Interviewer: What chemical problem does this site on a Bacteroidales HNH endonuclease pose for a nanobody?

Designer: Its strands and loops mix aromatic rings with charged groups, so covering greasy surface risks stripping water from polar atoms. All structures and binding outcomes here are computed, with no experiment behind them.

Interviewer: The target sequence is: MAYFIKNLQEGSRPAPIGYSSWIDYWERKTGRNAPKCHKTGCYEFATDGAHVQLEYGWDEWYIVPLCHKCNMQRGQSFVVEGPLVPVNPNNSIRW

The starting nanobody is: QVQLQESGGGLVQAGGSLRLSCKASGIIFRNYDFTWYRQAPGKERELVALISINSGTFTVDSVKGRFTISRDNVQNTVYLEMNNLKPEDTAVYYCNAIDVRTLRDYWGQGTQVTVSS

This is the structural model for those sequences.
């Protein structure tokens, strides 16, 4: 699914205990590999487990694989492909 | 009972135009982002265009400049204006609505677009 998100700031929090990175967290929670940036129209390799919020949604944070260039577009809104993995493990993945 | 009803599909020659409509009922229309997807036979469904609750739009590069998404919050309808149609635009076009607060989504049944050479 496609999601309209905003990239307000880069997450500085380390990945949860037992995960080597936020991309590792995303891959294990979804059962998918993240070889490419999830920004629609971007073909770069994913290097960052970016922390994003849905535009006009609740204040919930999600992880999405992005290339570094796209993750550096702070304060911008853009469209990404799912899945979005919630930082709060009690919340549902947005596939 | 939420319903999304697509219409406006059909057969058209290459270079032609169509306007698809997605009429929504059973929702508070202004709370929804709308997305057009399409699926050709034997292919995965792909994003075409998105329109946000504030009428911000996104279109994929393959249709940029040819397709325009819009919404009418009075008529509770989303449009996809398709110009300069090509045979590769042949697909079933689906409307998807996402409640921006709850993230529940709804699908229409789709409308067939066929572009002949």

Each variant is compared with its parent, the best design so far. How's binding affected by the binder replacement N54G, in CDR2?

Designer: The starting design has no reliable placement, so N54's contacts are unknown. Predicted binding improves greatly, making this the parent. G54 just grazes target Y56; glycine may relieve crowding or allow a different turn.

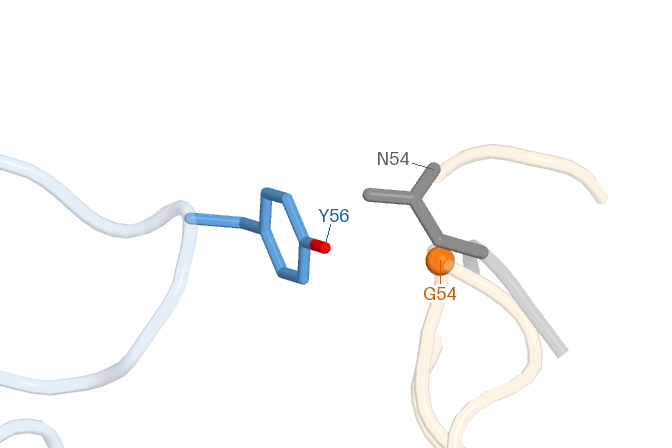
N54G beside target Y56, with old side chains gray, new ones orange and target residues blue. Here and below, any dashes link polar atoms that lie close in one sampled model; only those that persist from model to model count as bonds in the text.

Interviewer: CDR3's L103 rests against target L54, Y62 and R94. Does L103Q improve on the parent?

Designer: No, predicted binding declines sharply, with no dependable pose. A polar amide probably suits that patch less than leucine's hydrocarbon.

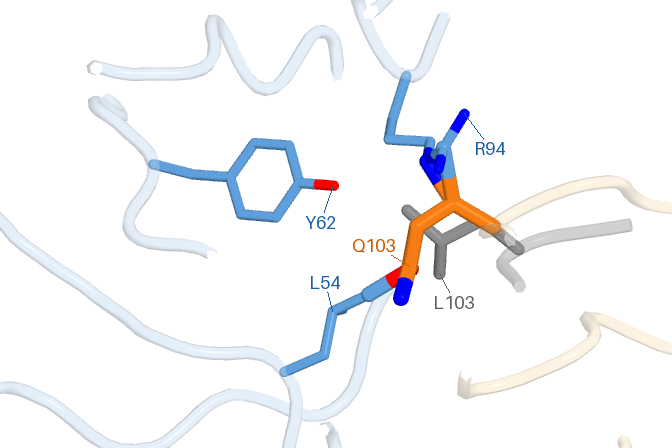
L103Q with target L54, Y62 and R94.

Interviewer: CDR2's G56 has no consistent contact. Is binding better after G56R, or not?

Designer: It's predicted to be worse. Arginine lies against target F4 and forms a salt bridge with E55, while binder N96 reaches target M1. These gains don't explain the decline.

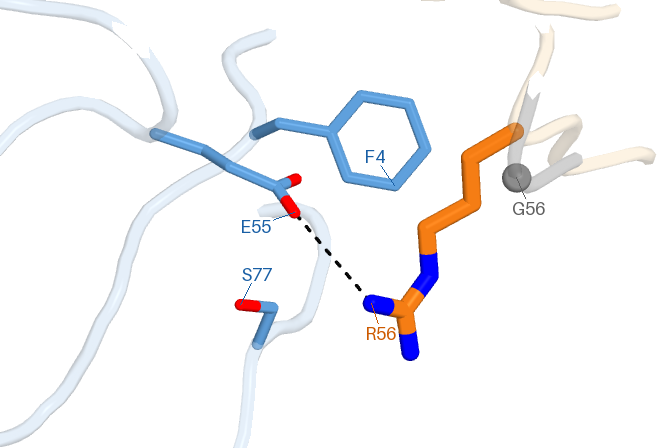
G56R with target F4, E55 and S77.

Interviewer: CDR3's V100 sits against target Y56 and G57. Would V100I leave binding unaffected?

Designer: No, binding is expected to drop. Isoleucine keeps both partners, and binder N96 again meets target M1. The contacts offer no clear cause, though the extra carbon may fit awkwardly.

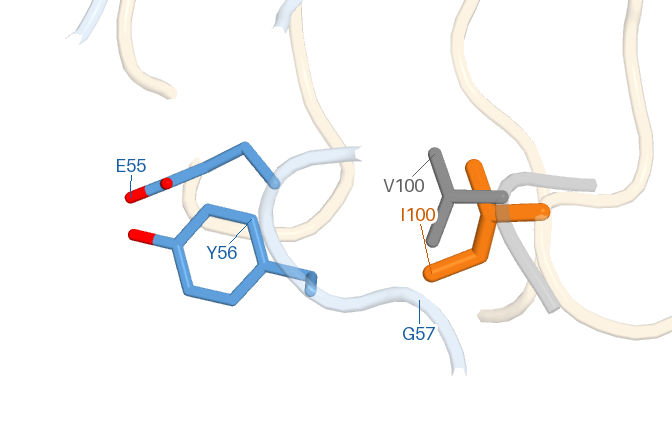
V100I with target E55, Y56 and G57.

Interviewer: CDR2's L50 touches target F4, while CDR3's R101 meets target W58 through packing and a backbone hydrogen bond. What does L50I/R101I do to recognition?

Designer: Modelled recognition suffers badly, and the placement becomes uncertain. Isoleucine's branch near the backbone might disturb either position, but the effects can't be separated.

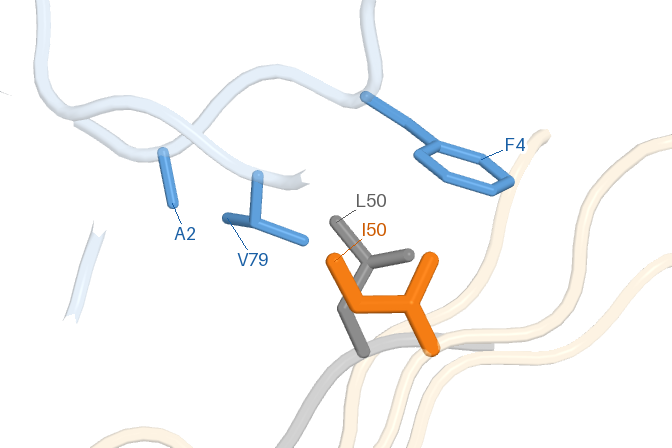
L50I with target A2, F4 and V79.

Interviewer: How's binding affected by L50N alone, at that same contact with target F4?

Designer: Very negatively, in the prediction, with no credible pose. Asparagine is near leucine's size but polar, suggesting that the ring needs a greasy neighbour here.

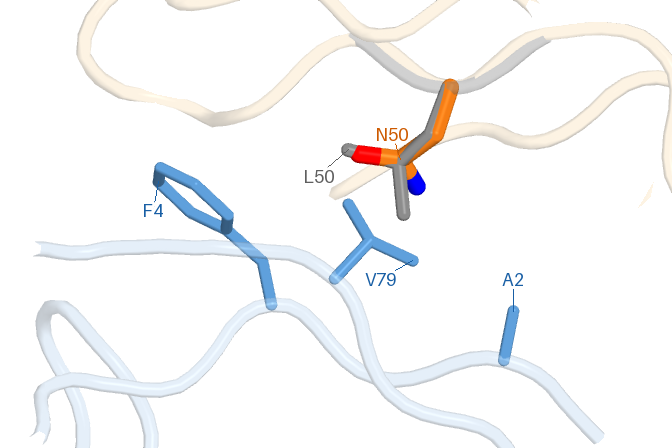
L50N laid onto the parent's pose, with target A2, F4 and V79.

Interviewer: Binder G54 only brushes target Y56. Has the G54E version improved binding?

Designer: No, computed binding falls steeply and no clear pose emerges. Asparagine also fares poorly here, so glycine's small size or backbone freedom probably matters.

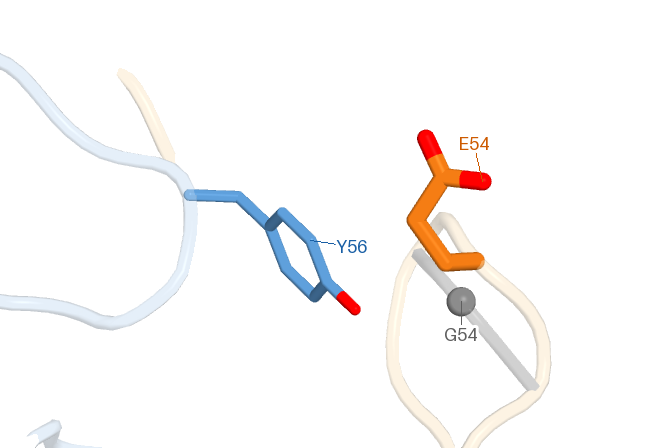
G54E beside target Y56.

Interviewer: CDR3's D105 lies against target M1. Is binding better after D105I?

Designer: It's predicted to be far worse, without a settled placement. A hydrophobic neighbour might seem to suit methionine, but aspartate may support the loop's shape.

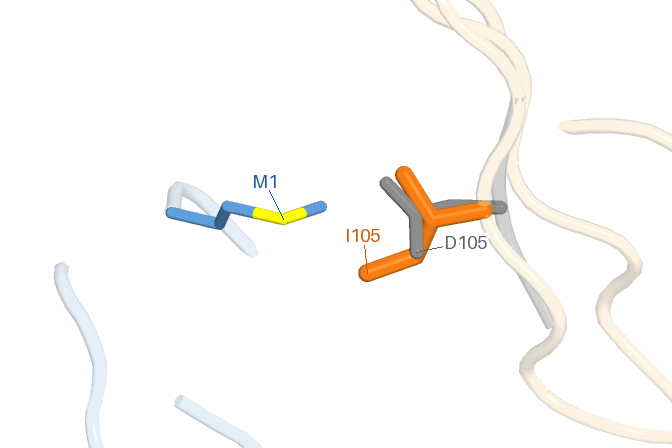
D105I laid onto the parent's pose, beside target M1.

Interviewer: CDR1's N31 and CDR2's G56 lack stable contacts, while CDR2's S52 touches target F4. Would N31R/S52N/G56R leave binding unchanged?

Designer: No, predicted binding rises, and all three carry forward. N52 contacts target F4 and Y56 and hydrogen-bonds to E55. R56 meets target F4, binder L50 adds target A2, and R31 has no steady partner. Since G56R alone loses ground, N52's amide is a plausible contributor, though it isn't isolated.

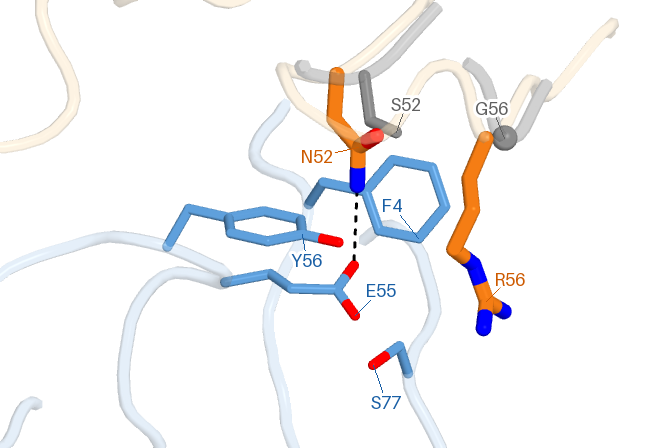
S52N/G56R with target F4, E55, Y56 and S77.

Interviewer: CDR2's I53 leans on target Y56, and CDR3's R104 has no lasting contact. How does I53V/R104E affect recognition?

Designer: Predicted recognition improves, giving a new parent. V53 keeps target Y56, and E104 skims target R94. Reversing the charge near that arginine could help, as could the smaller valine.

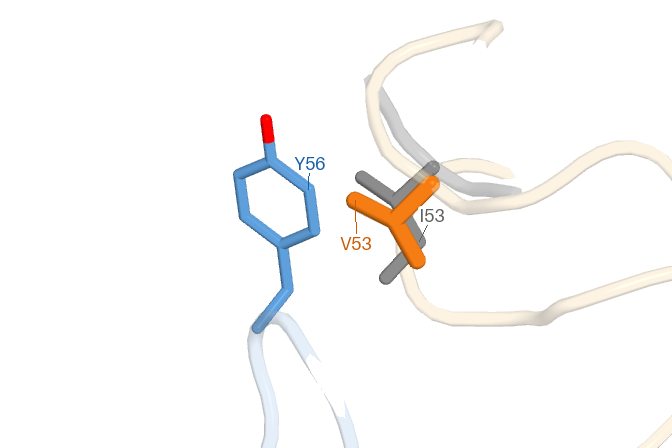
I53V beside target Y56.

Interviewer: Binder N52 engages target F4, E55 and Y56, and V53 shares that tyrosine. How's binding affected by N52S/V53M?

Designer: Very negatively, by prediction. M53 still touches target Y56, but S52 retains only F4, and binder L103 loses target Y3. Serine may be too short for the hydrogen bond, although methionine could also hurt.

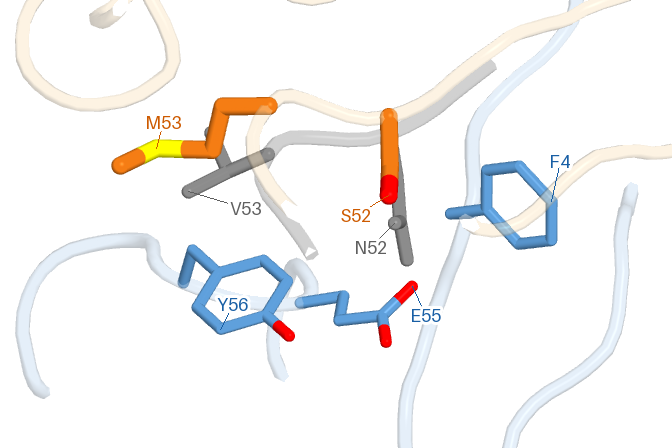
N52S/V53M with target F4, E55 and Y56.

Interviewer: CDR3's T102 makes a backbone hydrogen bond to target R94. Does T102A improve on the parent?

Designer: Yes, computed binding improves, and alanine stays. The bond persists, and binder D99 and V100 add backbone bonds to the same arginine. Binder L50 gains target Y3, although N96 loses target M1 and L103 loses target Y3 and L54. A smaller side chain probably lets the loop settle against R94.

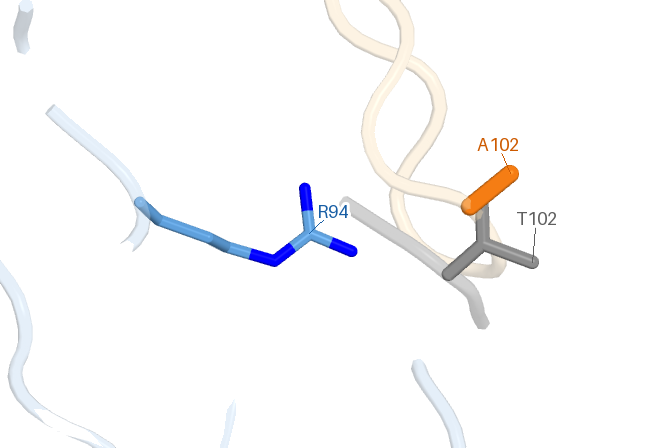
T102A beside target R94.

Interviewer: Besides that bond, binder V100 contacts target Y56 and G57. Binder R101 lies over target G57 and W58, with hydrogen bonds involving backbone to Y56 and W58. Is binding better after V100S/R101N?

Designer: It's far worse in the prediction, with no trustworthy pose. These smaller, polar side chains probably cover the target loop poorly, though either could be responsible.

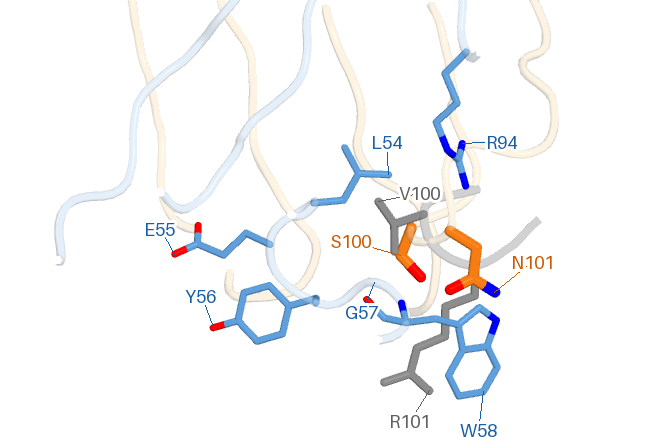
V100S/R101N laid onto the parent's pose, with target Y56, G57, W58 and R94.

Interviewer: Binder L50 now spans target A2, Y3 and F4, and V53 touches target Y56. Would L50V/V53Y leave binding unaffected?

Designer: No, expected binding drops heavily, and the pose becomes unreliable. Valine may fall short of the strand, tyrosine may crowd its neighbour, or both.

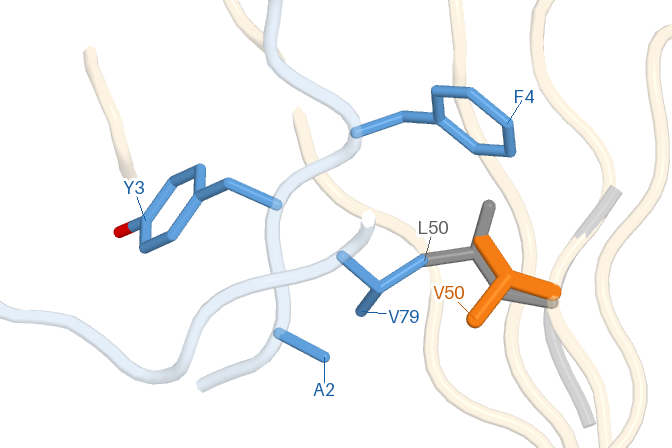
L50V with target A2, Y3, F4 and V79.

Interviewer: Binder R56 touches target F4 and now pairs with E55, while A102 has its backbone bond to target R94. What does R56S/A102D do to recognition?

Designer: Modelled recognition suffers. S56 keeps F4 without the salt bridge, and D102 keeps its bond. Binder D99 and V100 lose their bonds to target R94, and R101 its bond to target Y56. Added packing against target Y3 and L54 apparently can't compensate, but neither replacement can be singled out.

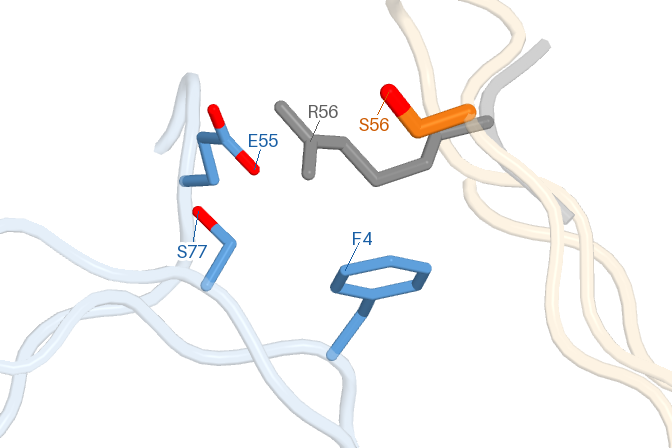
R56S with target F4, E55 and S77.

Interviewer: Binder N52 bonds to target E55 and touches F4 and Y56, while G54 grazes that tyrosine. How's binding affected by restoring the starting residues with N52S/G54N?

Designer: The predicted effect is strongly negative. S52 keeps both rings but loses the bond, and N54 presses on target Y56. Elsewhere, binder L50 loses target Y3, D99 its bond to target R94, and V100 target Y56. The pair may shift the whole binder.

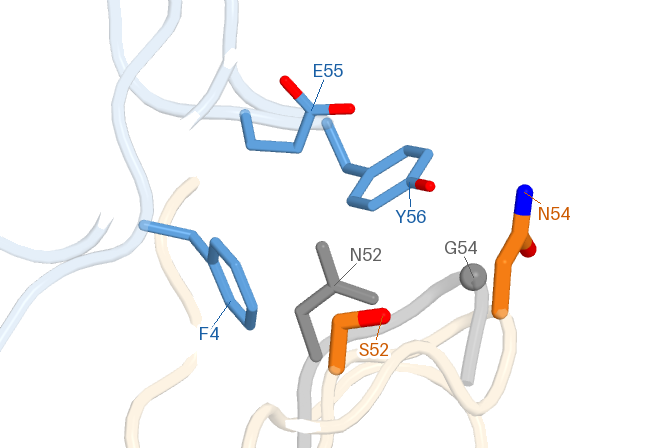
N52S/G54N with target F4, E55 and Y56.

Interviewer: CDR1's D33 hardly reaches target F4. Does D33W improve binding?

Designer: No, predicted binding declines sharply. Tryptophan contacts target Y3, F4 and E55, and binder L50 gains target V79. But binder D99 loses its bond to target R94, and V100 leaves target Y56 and G57. The bulky ring probably displaces CDR3.

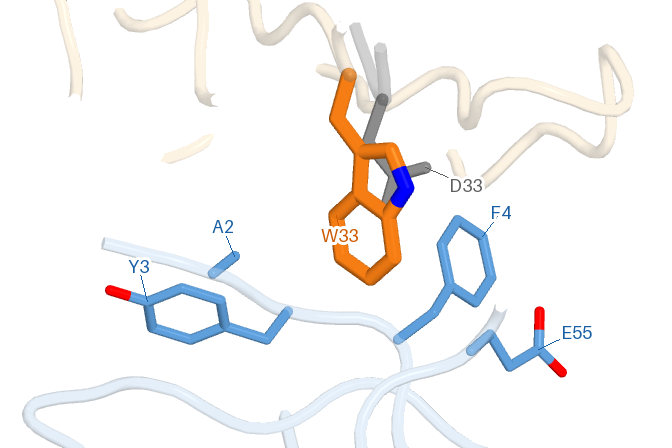
D33W with target A2, Y3, F4 and E55.

Interviewer: Returning to binder N52, with its two aromatic partners and bond to target E55, is binding better after N52H?

Designer: It's computed to be far worse. Histidine touches all three but lacks the hydrogen bond. Binder L47 and R101 gain packing with target T40 and Y56, while binder L50, D99 and V100 lose contacts with target Y3, R94 and G57, respectively. Asparagine's size and bonding geometry seem hard to substitute.

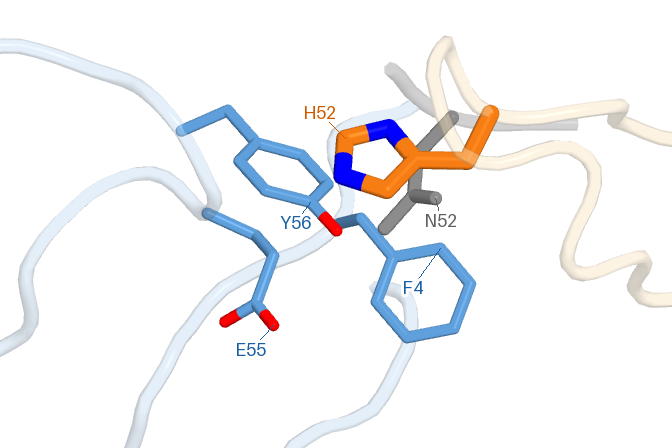
N52H with target F4, E55 and Y56.

Interviewer: Which design comes out best overall?

Designer: The one carrying N31R/S52N/I53V/N54G/G56R/T102A/R104E, with a confidently modelled interface and far better predicted binding than the start. Its sequence is: QVQLQESGGGLVQAGGSLRLSCKASGIIFRRYDFTWYRQAPGKERELVALINVGSRTFTVDSVKGRFTISRDNVQNTVYLEMNNLKPEDTAVYYCNAIDVRALEDYWGQGTQVTVSS

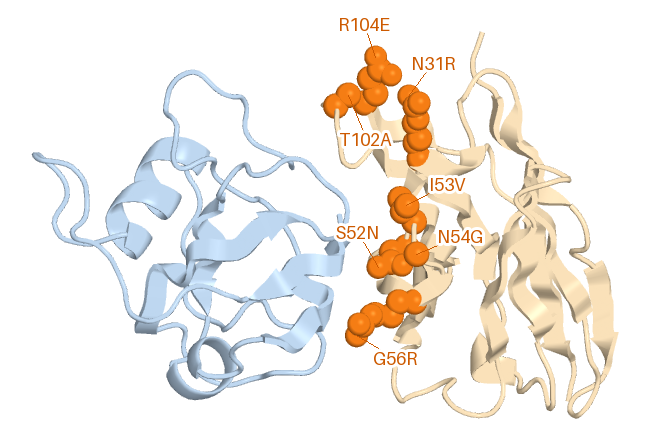
The final complex, with the target pale blue, the binder pale orange and side chains that differ from the start as orange spheres.

Interviewer: What does this target want from a binder?

Designer: The predictions favor hydrophobic cover over target M1 through F4, supplied by binder L47, L50, F58, I98 and W107, with framework Y37 hydrogen-bonding to target A2's backbone. In CDR2, they favor asparagine at 52 bonding to target E55, a compact hydrophobe at 53 and glycine at 54. Binder R56 adds a salt bridge, but is favored only in combination.

In CDR3, they favor V100 and R101 against target Y56 through W58, a small alanine at 102 amid the backbone bonds to target R94, and keeping L103 and D105. They disfavor polar replacements at binder 50 and 103, a greasy one at 105, and extra bulk at 33, 52, 54 or 100, even where it adds contacts.